The target was a bacterial RidA family protein with this sequence: MKQAIFSSKAPQPMGAYSPAVKVGDWIFISGQGPEDPVTHEVKGTTIEEQTKYTVENVLAILAEAGGKPEDVVQVHVFLQDLNDFARFNQVYAQYFPDPKPARATVGCNLINNIMIEIDAIAFTG

The starting binder was a nanobody, numbered here sequentially along its chain: QVKLQQSGGGLVQPGGSLRLSCAASESIGSLYLMGWYRQAPGNQRELVATINSGGIIYYADSVKGRFTISRDNAKNTVYLQMNNLEPGDTAVYYCNLRALVSPKKVETYWGQGTQVTVSS

Co-folded model of the target and the binder:
């Protein structure tokens, strides 16, 4: 049985998806961008800032679902511009303890002119 | 440009009910999030309830079971039915719309605010 997870500390979804779905000890977190939870405005003008705000939204949803950063086992990162990889990675690394989550990083077009989108899977068991 | 017109609100005794309306000035498309936030004096604006284009609804814990959000797509209007009102519900209620207006652009609109006061 799956449970939808909503957090008032992250933006509410515009589309037909849940911010996260919890199934037993597994938590599946939808892709987040650097949007403000209240105003919905894109926060930050640099990849460093947008990475910070994006990860904070992911972690807010994770916390609501009962998970911690160390529970994250897989991450997908979507970058508007792959030239931002090194700078994104430097900020990203600060949020996840060892062992780091499995990760894929790819370039693609993103909605709302954001520089980065991140999803995550966590296991609390 | 979309404009949000709020109506409803007012003064009510504890245990009473009010219904808020928020009408968008034009059709808001196929991908959107609409709902209410509230702000009491000295506090930050907080989320109350939202409904999105897919029909997914969220309620803050403080209003769950007492408030009901609904929409009438033909009128581009969302409603907040507020039952069993408590003094802690006293605030200015702001309607919010977040909509995809072009393939890569999201716009955010706020209503003018509606005062709700719960007191004897």
């Amino acid at each position: 049985m799956k449970q939808a997870i909503f957090s008032s500390k992250a933006p509410q979804p515009m589309g037909a998806y849940s911010p996260a779905v919890k199934v037993g000890d597994w938590i599946f977190i939808s892709g987040q961008g650097p949007e403000d939870p209240v105003t919905h405005e894109v926060k930050g003008t640099t990849i460093e800032e947008q990475t910070k705000y994006t990860v904070e939204n992911v972690l807010a949803i994770l916390a609501e679902a009962g998970g911690k950063p160390e529970d994250v086992v897989q991450v997908h990162v979507f970058l508007q511009d792959l030239n931002d990889f090194a700078r994104f990675n430097q900020v990203y690394a600060q949020y996840f303890p060892d062992p780091k989550p499995a990760r894929a990083t790819v370039g693609c077009n993103l909605i709302n002119n954001i520089m980065i989108e991140i999803d995550a899977i966590a296991f609390t068991g | 440009q979309v404009k949000l017109q709020q109506s409803g609100g007012g003064l009510v005794q504890p245990g009473g009910s009010l219904r808020l309306s928020c009408a968008a000035s034009e059709s808001i498309g196929s991908l959107y999030l609409m709902g209410w936030y509230r702000q009491a004096p000295g506090n930050q604006r907080e989320l109350v309830a939202t409904i999105n284009s897919g029909g997914i609804i969220y309620y803050a814990d403080s209003v769950k079971g007492r408030f009901t959000i609904s929409r009438d797509n033909a009128k581009n209007t969302v409603y907040l039915q507020m039952n069993n009102l408590e003094p802690g519900d006293t605030a200015v209620y702001y309607c919010n719309l977040r909509a995809l207006v072009s393939p890569k652009k999201v716009e955010t609109y706020w209503g003018q605010g509606t005062q709700v006061t719960v007191s004897s």

All structures and effects on binding are computed estimates, presumably reasonable but never measured.

The first step was Y32W/V106M/T108Q. Binder Tyr32, in CDR1, grazed target Met14, while in CDR3 Val106 lay against target Met14 and Asn112, and Thr108 against target His40. The variant was predicted to associate about as readily as the starting nanobody, which remained the working design. Trp32 formed a backbone hydrogen bond with target Met14, and Met106 took over the His40 packing that Gln108 gave up. Binder Tyr37 lost its hydrogen bond to that histidine, so gains and losses may have cancelled.

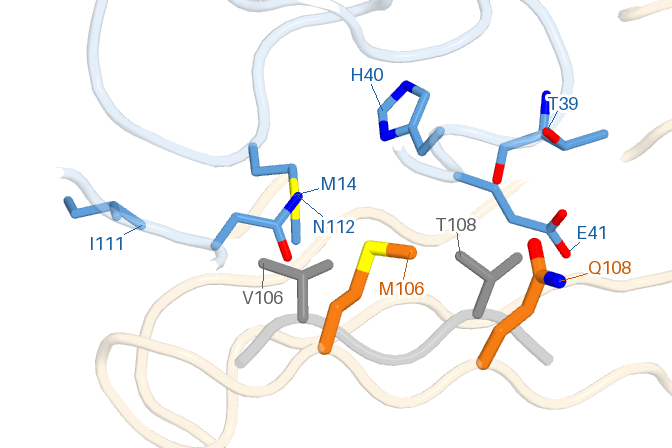
V106M and T108Q near target Met14, His40 and Asn112, with old side chains gray, new ones orange and target residues blue. Throughout, dashed lines are the polar contacts of just the one model drawn; some don't hold up in repeat predictions, and the text doesn't count them.

Y32N replaced the binder ring that grazed target Met14 with a small amide. Interaction was predicted to be essentially unaffected, and the mutation was not kept. Asn32 touched the methionine just as lightly, suggesting that the ring had contributed little.

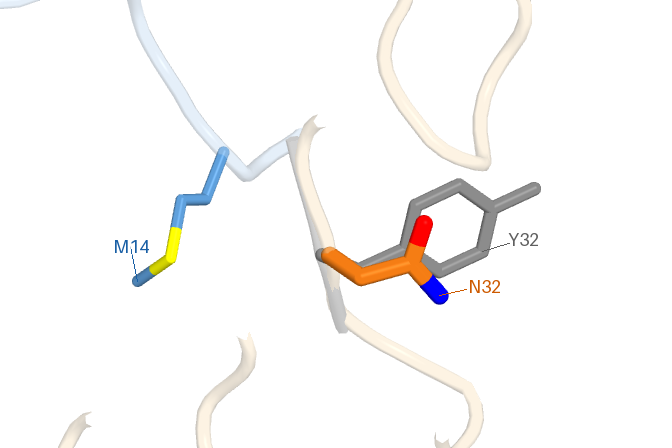
Y32N beside target Met14.

Y32I/T50A/R98Q changed binder Tyr32 again, along with Thr50 in CDR2, which brushed target Gln12, and Arg98 in CDR3, which lay against target Met14 and His40 and formed a salt bridge with Glu35. So edited, the nanobody was expected to bind far less strongly, and it was set aside. No reliable pose emerged, so the loss could not be traced to the salt bridge or any other contact.

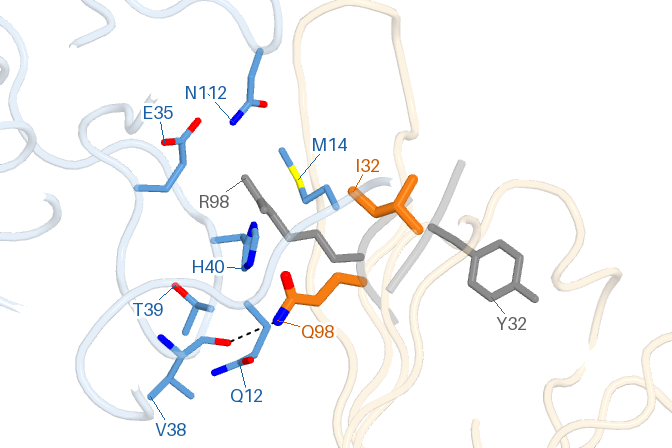
R98Q and Y32I with target Met14, Glu35 and His40.

Next came I56L/Y58I/L100N/K105R. In CDR2, Ile56 rested on target Phe6, Ala16 and Tyr17, and Tyr58 on target Phe6 and Gln12. In CDR3, Leu100 skimmed target Met14 and Ile111, while Lys105 had no stable partner. The variant was predicted to associate far less readily and was discarded. Its placement was uncertain, leaving disturbed packing around target Phe6 as only one possible cause.

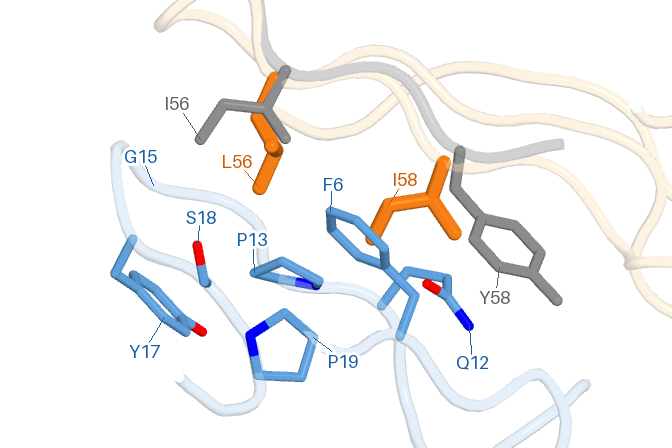
I56L and Y58I with target Phe6, Gln12 and Tyr17.

V106A shortened the binder side chain lying against target Met14 and Asn112. The modelled interaction was about as favourable as before, and valine stayed. Ala106 hydrogen bonded to target Asn112 through its backbone, and binder Leu100 settled against target Ile111, perhaps compensating for the lost packing.

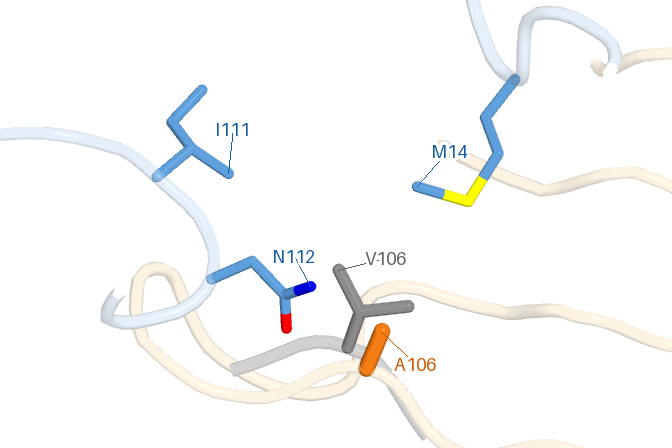
V106A with target Met14, Ile111 and Asn112.

Y32S/S53R/K104D altered all three binding loops. Tyr32 grazed target Met14, Ser53 hydrogen bonded to that residue's backbone, and Lys104 paired backbone to backbone with target Asn112. With these mutations, predicted binding was about as strong, and the working design stood. Ser32 still grazed the methionine, but both hydrogen bonds disappeared. New packing of binder Thr50 on target Gln12 and binder Leu100 on target Ile111 may have offset them.

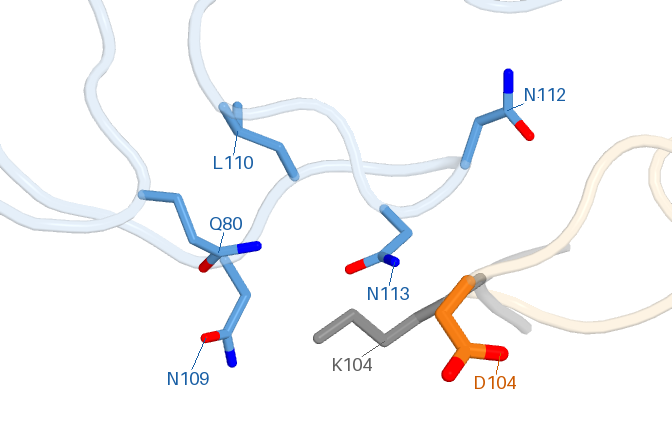
K104D near target Asn112 and Asn113.

I56T put a smaller, more polar residue where binder Ile56 met target Phe6, Ala16 and Tyr17. The variant was computed to associate about as readily as the working design and was not adopted. Thr56 reached only Phe6 of the three, while binder Tyr58 gained contact with target Ser8. Threonine's methyl group may have preserved enough of the nonpolar contact.

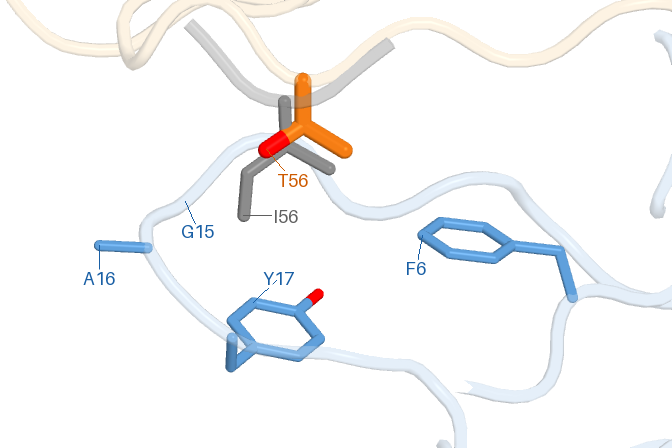
I56T with target Phe6, Ala16 and Tyr17.

Y32W/T50S/R98Q/K105N revisited binder Tyr32 and Thr50, lightly touching target Met14 and Gln12 respectively, the unengaged Lys105, and Arg98 with its salt bridge to target Glu35. Interaction was predicted to be little affected, and nothing was carried forward. Gln98 lost the salt bridge but packed against and hydrogen bonded to target His40. The charge pair therefore seemed dispensable here, and R98Q alone was unlikely to explain the earlier result with Y32I/T50A/R98Q.

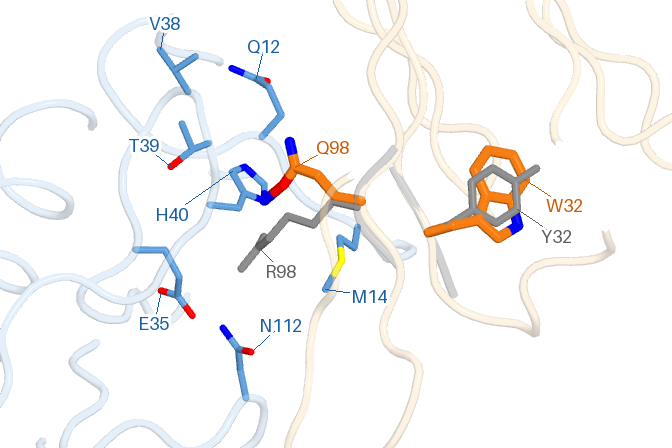
R98Q and Y32W with target Met14, Glu35 and His40.

In N52V/I57Y/L100V, the most engaged original residue was Asn52 of CDR2, which hydrogen bonded to the backbone of target Pro13 and Gly15 and leaned on Met14. Binder Ile57 only brushed target Phe6, as Leu100 did target Met14 and Ile111. The edited nanobody was expected to bind far less strongly and was dropped. It had no dependable pose, but valine's side chain cannot form hydrogen bonds, making the loss of Asn52 a plausible contributor.

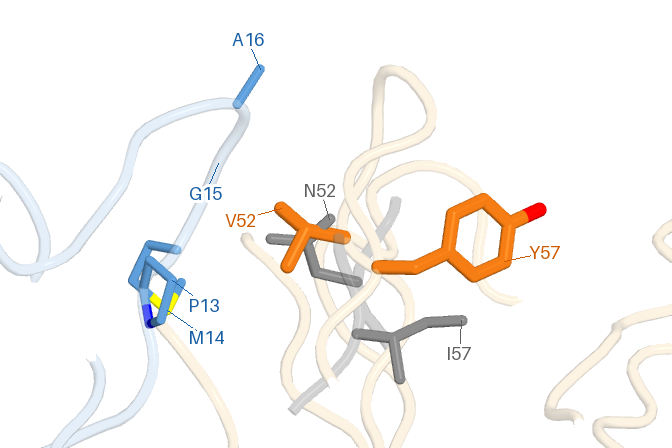
N52V and I57Y with target Pro13, Met14 and Gly15.

R98K kept the positive charge of the binder residue that contacted target Met14, Glu35 and His40. This variant was predicted to associate more readily and became the working design. Lys98 gave up the salt bridge, hydrogen bonded to the backbone of target Val38 and lay along Thr39 and His40. Its compact charged tip probably suited that loop better than arginine's broad one. Elsewhere, binder Asn52 gained packing on target Gly15, and binder Leu100 on target Ile111, although a few other contacts lapsed.

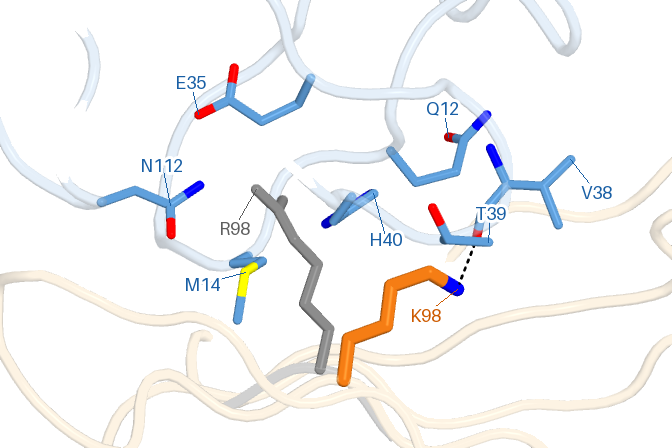
R98K with target Glu35, Val38, Thr39 and His40.

N52G/I57Y/A99E removed the binder side chain that held target Pro13 through Gly15, and changed Ile57 and Ala99, which skimmed target Phe6 and Met14 respectively. Interaction was predicted to be disfavoured, so the R98K design stayed. Gly52 made no lasting contact, whereas Tyr57 and Glu99 remained marginal. The missing amide was the likeliest cause, though it was not tested alone here.

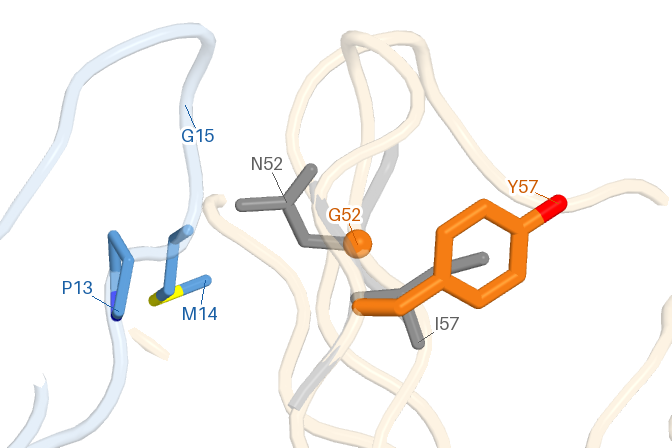
N52G and I57Y with target Pro13, Met14 and Gly15.

N52Y alone exchanged that binder amide, bonded to target Pro13 and Gly15, for an aromatic ring. With this mutation the nanobody was expected to bind less strongly, and asparagine was retained. Tyr52 covered target Met14 through Ala16 and hydrogen bonded to the Ala16 backbone, but the original bonds vanished, as did the one from binder Ser53 to target Met14. Bulk apparently could not replace a close polar fit to the backbone.

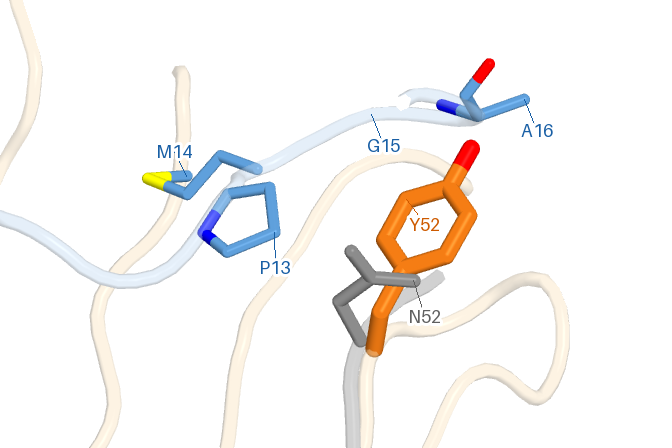
N52Y with target Pro13 through Ala16.

K98G/K105I/V106W changed CDR3, where Lys98 engaged target Val38 through His40, Lys105 brushed target Asn112, and Val106 contacted target Met14 and Asn112. The variant was modelled as associating far less readily and was rejected. Ile105 and Trp106 kept their predecessors' contacts, but Gly98 had no steady partner and binder Trp110 came away from target Val38. A loosened hold on that target loop probably explained much of the decline.

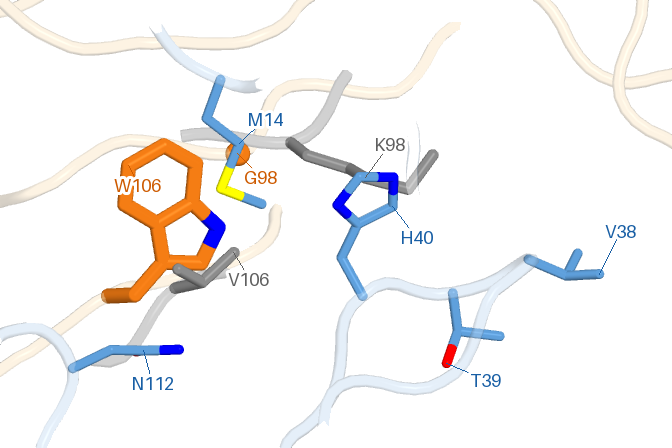
V106W and K98G with target Met14, Val38, His40 and Asn112.

L31Y/L33A/S53R/L100I followed. In CDR1, Leu31 and Leu33 both lay against target Met14, with Leu33 also meeting target Gln12. Binder Ser53 bonded to the methionine's backbone, and Leu100 rested on target Ile111. Interaction was predicted to be strongly disfavoured, and the working design was unchanged. No trustworthy pose was available to show why, although alanine at position 33 might have left a gap beside the methionine.

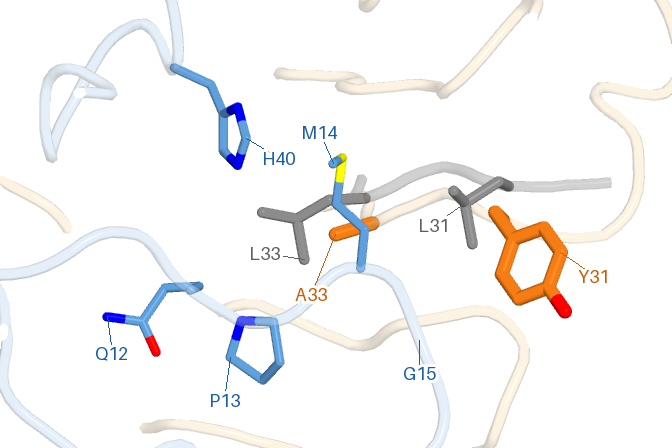
L33A and L31Y with target Gln12 and Met14.

A99G removed a CDR3 methyl group from a residue that scarcely reached target Met14. So altered, the nanobody was expected to bind about as strongly, and alanine stayed. Gly99 remained peripheral, and binder Leu31 lost its packing on the methionine, suggesting that neither position carried much of the interface.

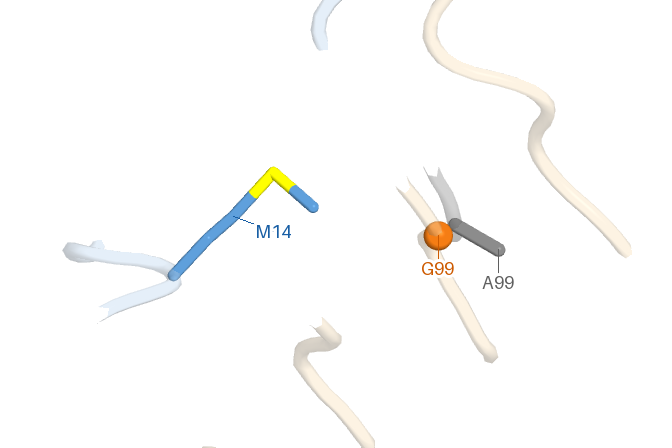
A99G beside target Met14.

L31M/S53M/I56E/V106S replaced binder Leu31 and Ser53, both contacting target Met14, Ile56 on target Phe6, and Val106 on target Met14 and Asn112. The variant was predicted to associate far less readily and was not kept. Met31 extended to target Gly15, and Glu56 and Ser106 hydrogen bonded to target Ser18 and Asn112 respectively, but Met53 lost serine's bond. Placing a charge against the nonpolar ring of target Phe6 may have been costly, though the four mutations could not be separated.

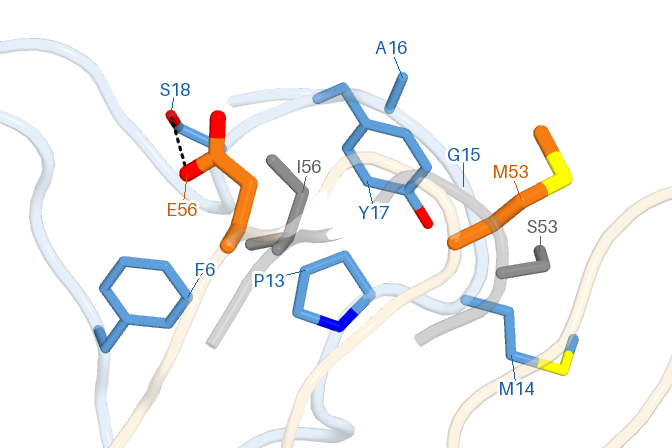
I56E and S53M with target Phe6, Met14 and Ser18.

L33V/I56M/L100H changed binder Leu33, against target Gln12 and Met14, Ile56, against target Phe6, and Leu100, against target Ile111. Interaction was predicted to be favoured, and all three mutations joined R98K in the working design. Val33 kept both partners, Met56 spread across target Phe6, Tyr17 and Ser18, and His100 touched target Met14 as well as Ile111. Binder Tyr32 also gained a backbone bond to target Met14. The longer, flexible, uncharged side chain at 56 plausibly suited the aromatic patch, but the gain belonged to the set.

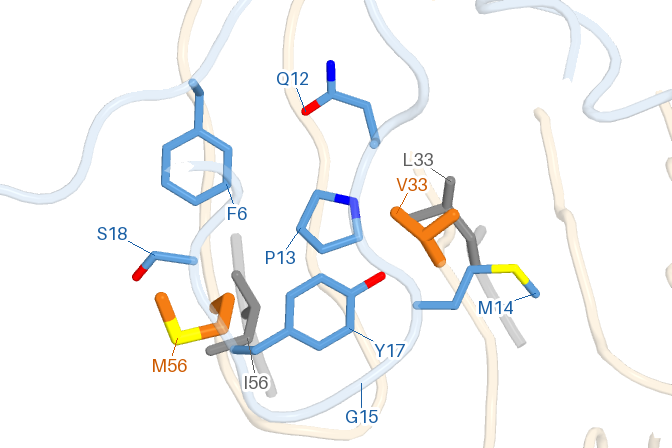
I56M and L33V with target Phe6, Gln12, Met14, Tyr17 and Ser18.

Y32W/H100L/V106S/E107A involved binder Tyr32, backbone bonded to target Met14, and His100, on target Met14 and Ile111. Binder Val106 contacted target Met14, His40 and Asn112, while Glu107 had no regular partner. With these mutations the nanobody was expected to bind more strongly, and it became the working design. Trp32 kept the backbone bond, the restored Leu100 lay against target Ile111 and Asn112, and Ala107 stayed unengaged. Ser106 traded packing for a further hydrogen bond to target Asn112. A hydroxyl may have suited that polar neighbour, but V106S had also appeared in a much poorer variant, and no mutation could be credited alone.

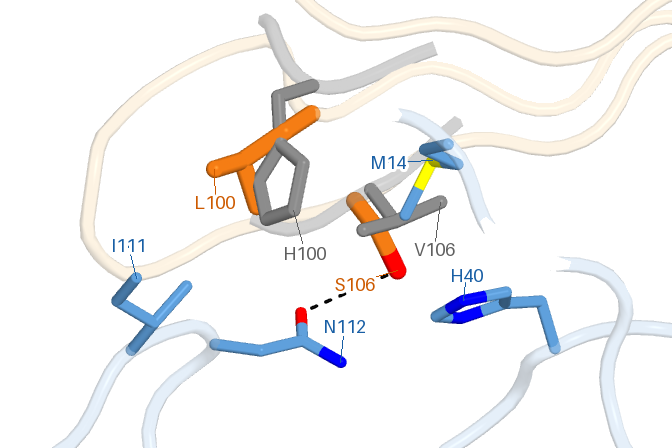
V106S and H100L with target Met14, Ile111 and Asn112.

The best design overall, predicted to bind far better than the start, carried Y32W/L33V/I56M/R98K/V106S/E107A: QVKLQQSGGGLVQPGGSLRLSCAASESIGSLWVMGWYRQAPGNQRELVATINSGGMIYYADSVKGRFTISRDNAKNTVYLQMNNLEPGDTAVYYCNLKALVSPKKSATYWGQGTQVTVSS

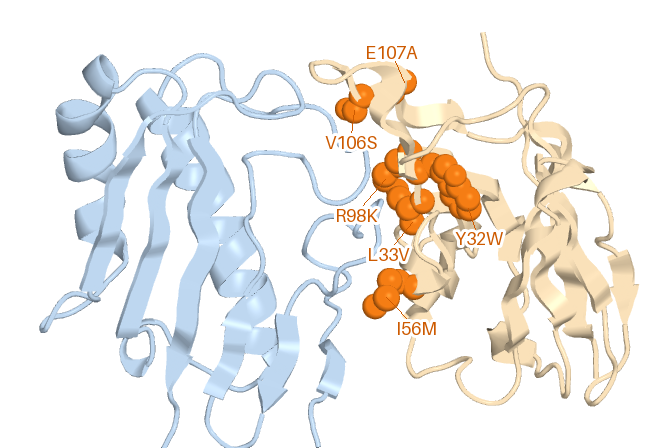
The whole final complex, with the target pale blue, the binder pale orange and side chains that differ from the start as orange spheres.

Overall, the predictions favoured a binder that hydrogen bonded to the backbone of the target's loops and surrounded those bonds with nonpolar packing. The clearest preferences, each supported by a single mutation, were asparagine at binder position 52, facing target Pro13 through Gly15, and lysine at 98, facing target Val38 through His40. Framework Tyr37 and Trp110 added aromatic packing on target Val38.

With less certainty, they favoured a branched aliphatic residue at binder position 33 against target Gln12 and Met14, methionine at 56 and tyrosine at 58 around target Phe6, and leucine at 100 with serine at 106 along target Ile111 and Asn112. Binder positions 32 and 106 accepted varied side chains, and a salt bridge to target Glu35 appeared unnecessary. The predictions argued against replacing binder Asn52 and, on the evidence of combined mutations only, against glycine at 98, alanine at 33, a negative charge at 56 or loss of the ring at 58.